The target is the archaeal large ribosomal subunit protein eL18: MVFLMLNNELKMAIRVLKAASRGGGKPIWGALADELDKPKRRRVAVNLSRIGRHSGEGDVVAVPGKVLASGLLGAGVTVAAYSFSESAKTKIIAAGSRAVSLTDLLDEGVAPSRIKILK

The starting design is a 90-residue minibinder: MAEFALKLRRYVRTFRMVVGVAWSNQEKRLLHEFAVKRLGKATEEKIRELRREVKSGKIGKKEGERLIKEAERLFEENAREARRILEAFL

Predicted starting complex, target first:
């Protein structure tokens, strides 16, 4: 039985982001990892309405936690998070925006200066 | 398919970067396992997308089968590269 190893998804995402911070010296990846590493009761959850109020076309918003579906988001926004509710993901895509994981954001090579952390 | 292929290559590139700064061989093996899992998940998602396009008539059945086989080939190619990278760092 190996299901204990399968519970490591969050820990491995944290490790990847921390390693990226060390490898590139870019503190944003470490900051995102630190927020994810907090106890469950302190982890971030942000609704689309809050993201919409703080973003516009061309923006990259990183949520170090979960994105929830309440509210609306405009077009042209890249929303990166650890997880999304299915409704939130559907609304983001329907609005003409992108929903990606935090590690996918790292993979794409988005310039750290373009990334707005929202908690 | 070109976007999918690029996505898998990017996963391997990120794995190469993070495994190079990993602090132990145990950590390198865990990072490799995570990278392979990400490659697999992306491939499963692509295959489900292709199957939906066949059912909706957007692409033909024979073309869909060809694209699914290509997606599986790209997965295998990138998984082999990730293994090779791991072994170079052990």
């Amino acid at each position: 039985m190996v299901f204990l190893m399968l519970n490591n998804e969050l820990k491995m995402a944290i490790r990847v982001l921390k390693a990226a911070s060390r490898g590139g010296g870019k503190p944003i990846w470490g900051a995102l990892a630190d927020e994810l590493d907090k106890p469950k009761r302190r982890r971030v959850a942000v609704n689309l309405s809050r993201i919409g109020r703080h973003s516009g076309e061309g923006d990259v918003v990183a949520v170090p936690g979960k994105v929830l579906a309440s509210g609306l988001l405009g077009a042209g926004v890249t929303v990166a998070a650890y997880s999304f509710s299915e409704s939130a993901k559907t609304k983001i895509i329907a609005a003409g925006s992108r929903a990606v994981s935090l590690t996918d954001l790292l993979d794409e090579g988005v310039a750290p200066s373009r990334i707005k952390i929202l908690k | 398919m070109a976007e999918f292929a690029l996505k898998l290559r990017r996963y391997v590139r990120t794995f190469r970067m993070v495994v190079g700064v990993a602090w132990s061989n145990q950590e390198k093996r865990l990072l490799h396992e995570f990278a392979v899992k990400r490659l697999g998940k992306a491939t499963e998602e692509k295959i489900r997308e292709l199957r939906r396009e066949v059912k909706s008539g957007k692409i033909g059945k024979k073309e869909g089968e060809r694209l699914i086989k290509e997606a599986e080939r790209l997965f295998e190619e990138n998984a082999r590269e990730a293994r090779r990278i791991l072994e170079a760092f052990l």

The site centres on a target helix that presents Met12, Val16, Ala19 and Ala20 as a nonpolar strip, bordered by Glu9, Arg15 and Arg22. On one side lies the target's N-terminal tail, and nearby another target helix carries Thr103, Leu106 and the acidic Asp104, Asp107 and Glu108. The binder meets this surface with its first two helices. All structures and binding effects here are computed, and none is measured. Substitutions are always in the binder, each time starting from the best design so far.

In the binder's second helix, Leu31 grazes target Met12 and Val16, while Phe34 rests against both. Is Leu31 to Trp with Phe34 to His beneficial, detrimental or neutral? Detrimental, by prediction. No reliable bound arrangement emerges, so contacts cannot tell us why.

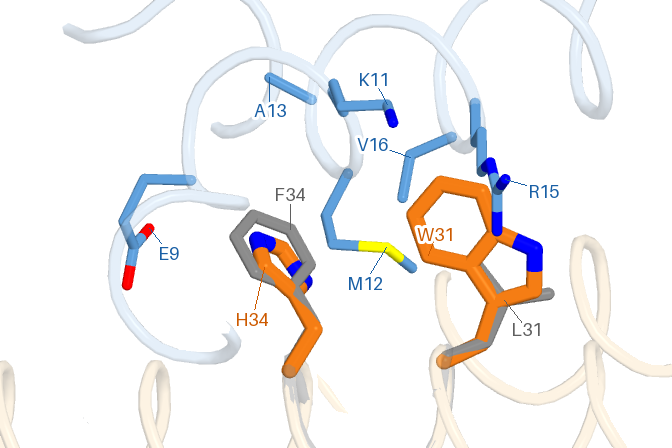
Leu31 to Trp and Phe34 to His, laid onto the earlier pose near target Met12, Arg15 and Val16, with old side chains gray, new ones orange and target residues blue. The close-ups each come from a single predicted structure, whose polar contacts are dashed; some don't hold up in repeat predictions, and the text doesn't count them.

Back in the starting design, loop residue Trp23 leans on target Arg22. Does Trp23 to Lys, together with Leu31 to Phe, make the binder stick better? Yes, predicted binding improves, and both are carried forward. Phe31 covers target Met12, Arg15, Val16 and Ala19, while Lys23 puts a positive charge beside the positive target Arg22. The ring's fuller packing seems the likelier benefit, though the pair is not separated.

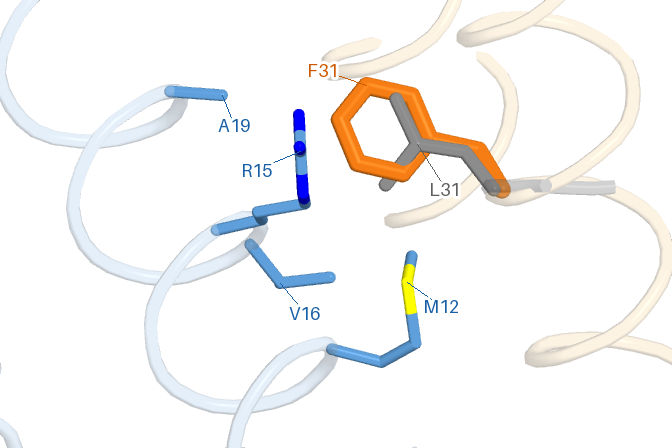
Leu31 to Phe, with target Met12, Arg15, Val16 and Ala19.

In the second helix, Glu27 forms a salt bridge with target Arg15, and Lys37 now has no steady partner. Is binding lower or higher after Glu27 to Ile and Lys37 to Leu? Lower, as modelled. Ile27 only brushes target Arg15, as Leu37 does target Glu9. Losing the charge pair may be the cost.

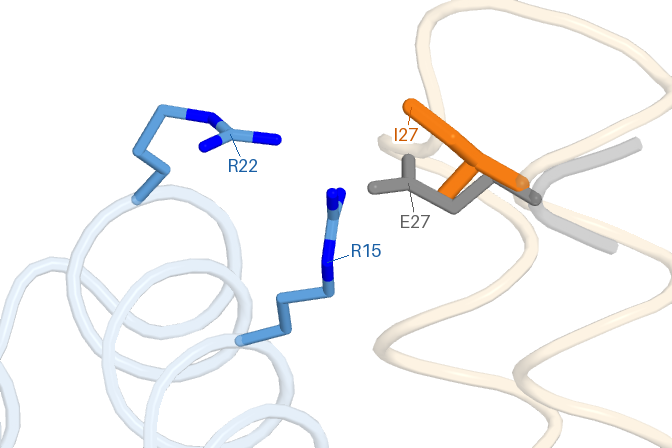
Glu27 to Ile, with target Arg15 and Arg22.

Arg13, in the first helix, hydrogen-bonds to the backbone of target Asp107, and Phe31 spans the nonpolar strip. Is Arg13 to Lys with Phe31 to Tyr worth pursuing? No, it is predicted to bind worse. Lys13 loses the hydrogen bond, and Tyr31 keeps only target Arg15 and Val16. Perhaps a hydroxyl fits poorly on this greasy surface.

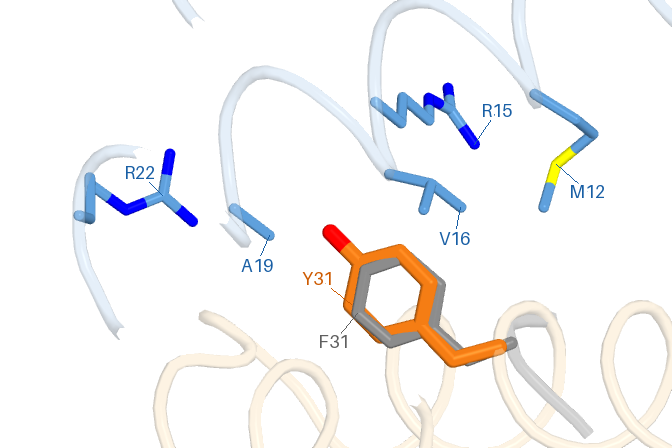
Phe31 to Tyr, with target Met12, Arg15, Val16, Ala19 and Arg22.

Met17, in the first helix, touches target Ala20 and Leu106, while Arg29, in the second, has no lasting contact. Do Met17 to Phe and Arg29 to Tyr make a weaker or stronger partner? Apparently neither, in the prediction, so they are left behind. Phe17 trades target Leu106 for Gly23, possibly an even exchange, and Tyr29 stays unengaged.

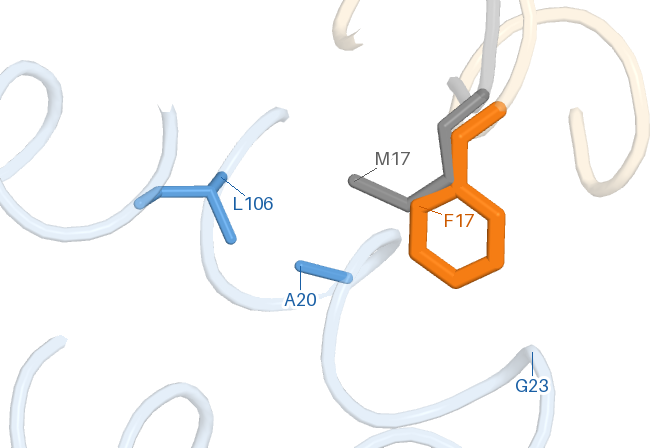
Met17 to Phe, with target Ala20, Gly23 and Leu106.

Thr14, in the first helix, touches target Leu106 and hydrogen-bonds to Asp107. The binder's Arg38, in the second, hydrogen-bonds to target Thr103 and pairs with Asp104 and Asp107. Which label fits Thr14 to Val with Arg38 to His? Strongly detrimental, as computed. No trustworthy pose results, but removing these polar partners together plausibly leaves the acidic patch unsatisfied.

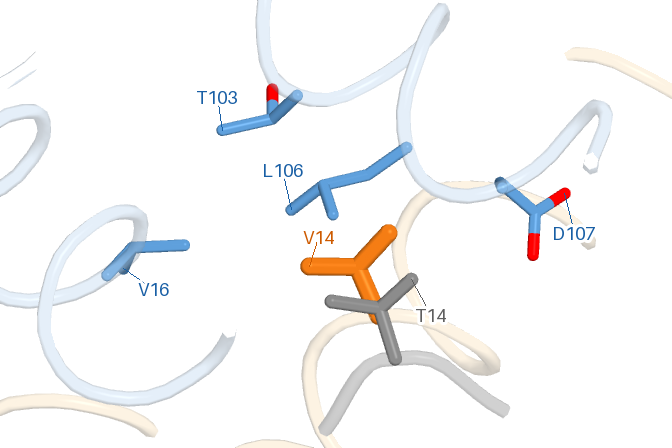
Thr14 to Val, with target Val16, Thr103, Leu106 and Asp107.

Return to Met17, on target Ala20 and Leu106, and Phe31, on the strip. Do Met17 to Leu and Phe31 to Met help the binder hold on? No, predicted binding is far worse. The binder cannot be placed with confidence. Since both replacements are nonpolar, shape probably matters as well as greasiness.

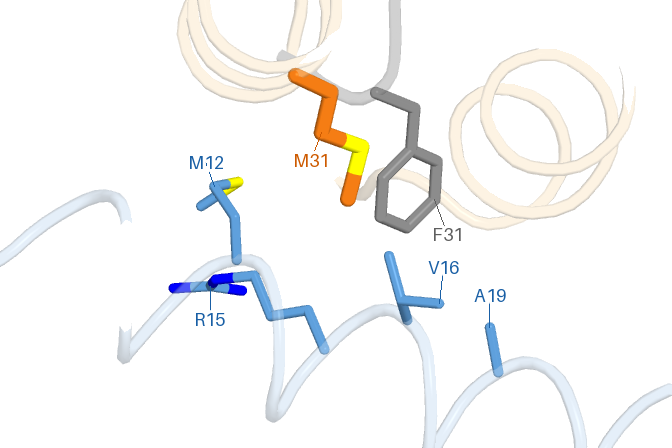
Phe31 to Met, with target Met12, Arg15, Val16 and Ala19.

Val18, in the first helix, shares target Ala19 with the binder's Phe31. Does binding fall or rise with Val18 to Ile and Phe31 to Leu? It is expected to fall. Ile18 adds target Val16, but Leu31 misses target Met12 and Ala19, and the binder's Met17 leaves target Ala20. The larger residue at 18 apparently cannot make up for the missing ring.

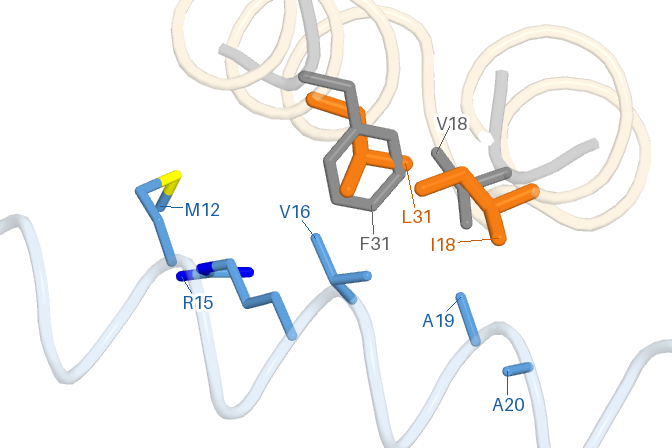
Phe31 to Leu and Val18 to Ile, with target Met12, Arg15, Val16, Ala19 and Ala20.

Leu30, in the second helix, sits against target Met12, and Lys37 still lacks a steady partner. Is Leu30 to Asp with Lys37 to Tyr worth taking further? Yes, it is predicted to bind better, and it becomes the best design so far. Asp30 keeps target Met12 and adds a salt bridge to Arg15. Tyr37 lies against target Leu6 and Glu9, hydrogen-bonding to the latter, and the binder's Glu33 and Phe34 also reach target Leu6. Both the charge pairing and the contact with the tail may contribute.

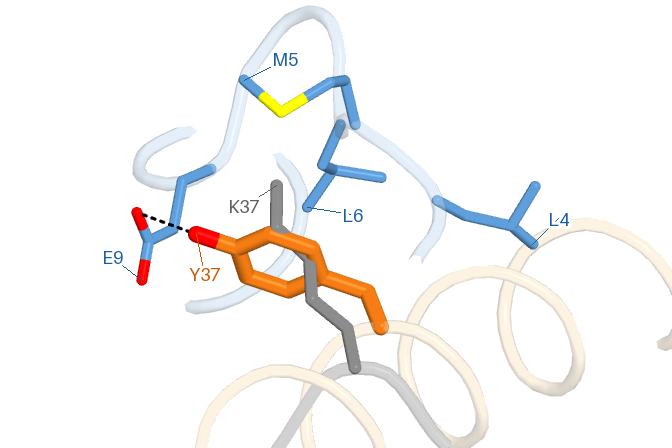
Lys37 to Tyr, with target Leu4, Met5, Leu6 and Glu9.

With Glu33 on target Leu6 and Arg13 still bonded to the target backbone, do Arg13 to Lys and Glu33 to Asp give a weaker or stronger partner? Neither, the prediction suggests, and they are not kept. Both shorter side chains lose their contacts, which therefore seem dispensable. That points toward Tyr31 as the trouble in the earlier design containing Lys13.

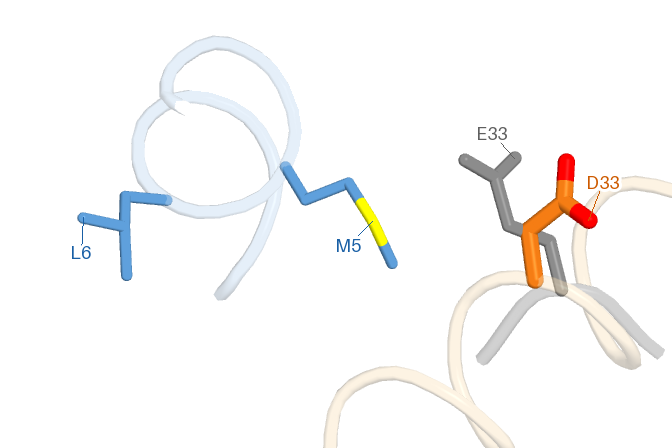
Glu33 to Asp, with target Met5 and Leu6.

Asp30 pairs with target Arg15, and Tyr37 bonds to target Glu9. Would you call Asp30 to Met with Tyr37 to Met beneficial, detrimental or neutral? Neutral, by prediction, so Asp30 and Tyr37 stay. Met30 touches target Met12 and Arg15, and Met37 touches target Glu9. Packing can apparently stand in for the polar bonds here.

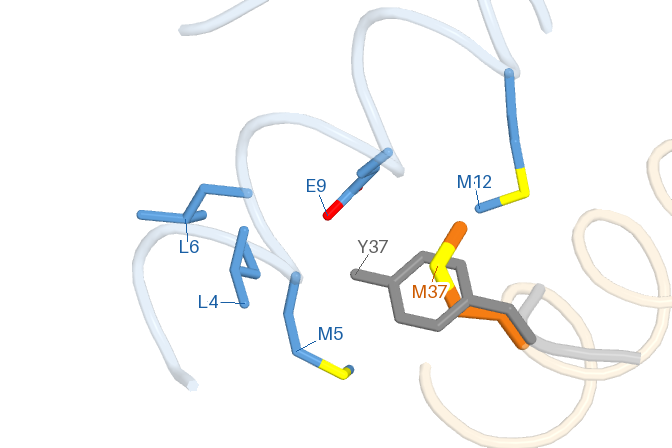
Tyr37 to Met, with target Leu4, Met5, Leu6, Glu9 and Met12.

Arg10, in the first helix, lies along target Asp107 and Glu108, and Asp30 along target Met12 and Arg15. Do Arg10 to Lys and Asp30 to Pro improve the grip? No, modelled binding worsens. Lys10 retains only target Asp107 and Pro30 only target Met12, while target Arg15 loses its salt bridges to binder positions 27 and 30. Since methionine was tolerated at 30, proline's tendency to distort helices is a reasonable suspect.

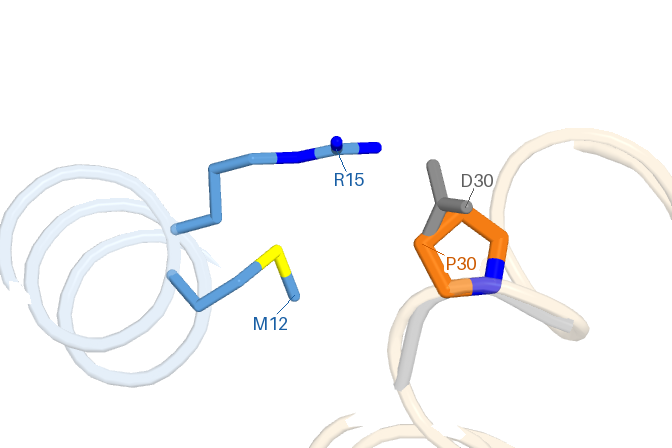
Asp30 to Pro, with target Met12 and Arg15.

Phe34 now nestles among target Leu6, Met12, Ala13 and Val16, and nearby Val36 touches target Leu4. Is binding lower or higher after Phe34 to Val and Val36 to Leu? Much lower, as computed. The binder shifts, with Val34 meeting target Met5, Asn8, Glu9 and Met12, and Leu36 holding nothing steadily. A small side chain at 34 may be unable to keep the helix seated.

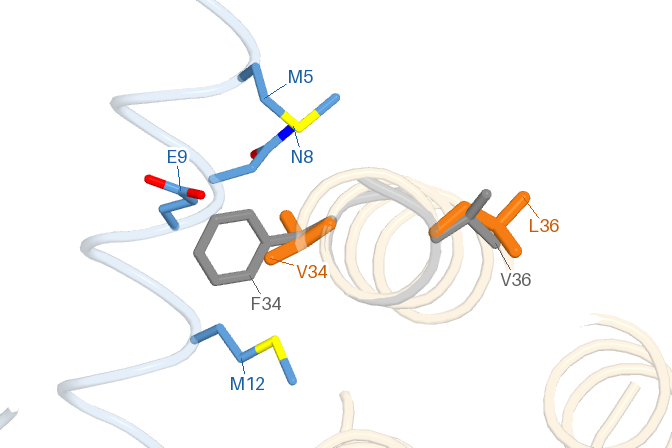
Phe34 to Val and Val36 to Leu, with the old binder laid onto the new pose near target Met5, Asn8, Glu9 and Met12.

Take Phe34 in that same niche, along with Glu72, which touches target Met1 from the third helix. Is Phe34 to Tyr with Glu72 to Asp worth pursuing? Not for predicted binding, which is about unchanged, so neither is adopted. Tyr34 keeps target Met12 and Val16, and Asp72 lets go of the tail. A ring over the strip may be what counts.

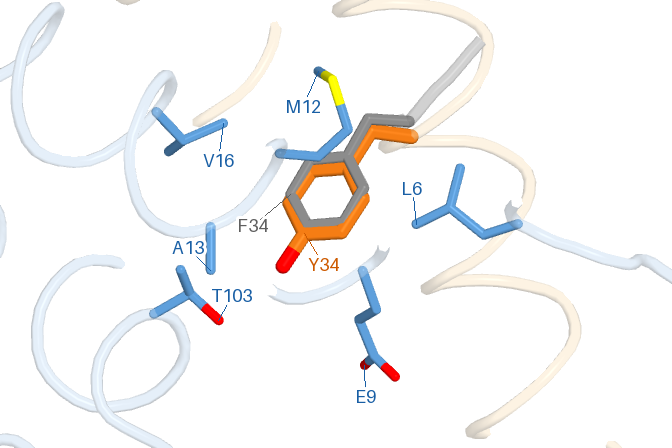
Phe34 to Tyr, with target Leu6, Met12, Ala13 and Val16.

Tyr11, in the first helix, rests on target Asp107, and Glu27 now pairs with target Arg15 and Arg22. Do Tyr11 to Lys and Glu27 to Asp make a weaker or stronger partner? Far stronger, it appears from the prediction, and this becomes the best design so far. Lys11 forms salt bridges with target Asp104 and Asp107, while Asp27 keeps the one to target Arg15. Added positive charge at the acidic patch is the likeliest explanation, although neither substitution is tested alone.

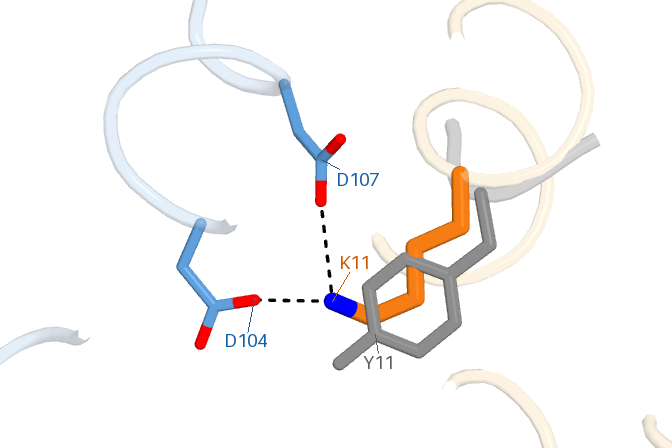
Tyr11 to Lys, with target Asp104 and Asp107.

Val21, in the first helix, touches target Ala19 and Gly23, and its backbone hydrogen-bonds to target Arg22. Phe31 still covers the strip. How would you label Val21 to Gln with Phe31 to Leu? Detrimental, as modelled. Gln21 keeps only target Ala19, and Leu31 only target Met12. Thinner packing probably hurts, as in the other designs that replace Phe31.

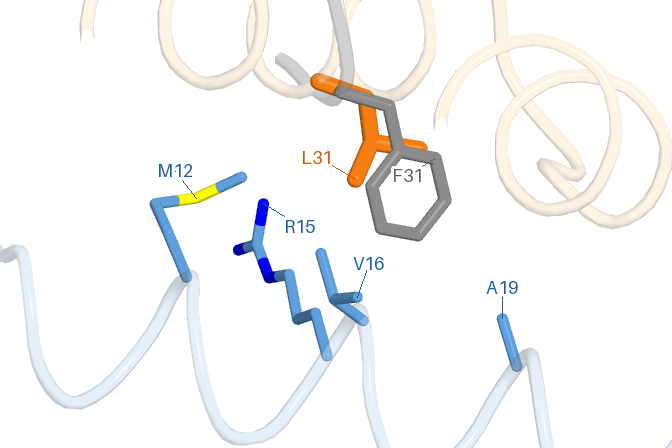
Phe31 to Leu, with target Met12, Arg15, Val16 and Ala19.

Val18 now sits on target Ala19 and Ala20, and Glu44, in the second helix, on target Phe3. Do Val18 to Asn and Glu44 to Asp make the binder stick better? No, predicted binding is much worse. Neither new residue holds a contact, the binder moves, and Lys11 loses its bridge to target Asp104. A polar amide is probably a poor match for the alanines' methyl groups.

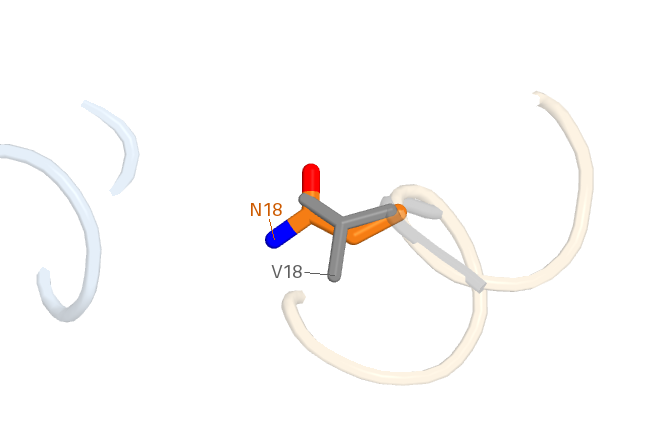
Val18 to Asn, with the old binder laid onto the new pose and no target residues drawn.

Lys23 remains near target Arg22, while Arg38 engages target Thr103, Asp104 and Asp107. Is binding lower or higher after Lys23 to Thr and Arg38 to Lys? Essentially the same, by prediction, and neither is retained. Thr23 has no steady contact, and Lys38 hydrogen-bonds to target Ser101 instead. Relief of repulsion might offset the lost salt bridges, or Lys11 may already serve the acidic patch well enough.

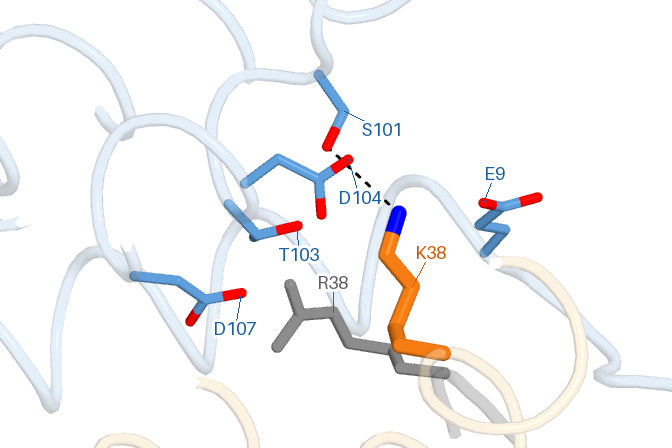
Arg38 to Lys, with target Ser101, Thr103, Asp104 and Asp107.

The best design overall, predicted to bind far better than the start, carries Tyr11 to Lys, Trp23 to Lys, Glu27 to Asp, Leu30 to Asp, Leu31 to Phe and Lys37 to Tyr: MAEFALKLRRKVRTFRMVVGVAKSNQDKRDFHEFAVYRLGKATEEKIRELRREVKSGKIGKKEGERLIKEAERLFEENAREARRILEAFL

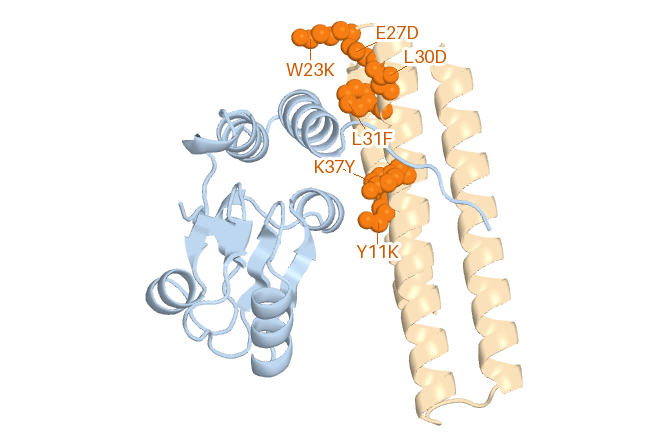
The whole final complex, with the target pale blue, the binder pale orange and side chains that differ from the start as orange spheres.

What, then, does this target want? Because the substitutions come in pairs, each assignment is an inference. Over the nonpolar strip, the predictions favor phenylalanine at binder position 31, an aromatic ring at 34, valines at 18 and 21, and methionine or phenylalanine at 17. Opposite target Asp104 and Asp107, they favor positive residues at 11 and 38, with hydrogen-bonding threonine at 14. Near target Arg15 they favor an acid at 27, while 30 and 37 do about as well with methionines as with aspartate and tyrosine. The contacts from binder positions 13, 33 and 72 seem to matter less. The predictions argue against shrinking the rings at 31 and 34, making 18 polar, putting proline at 30, or stripping the target's charged patches of their partners.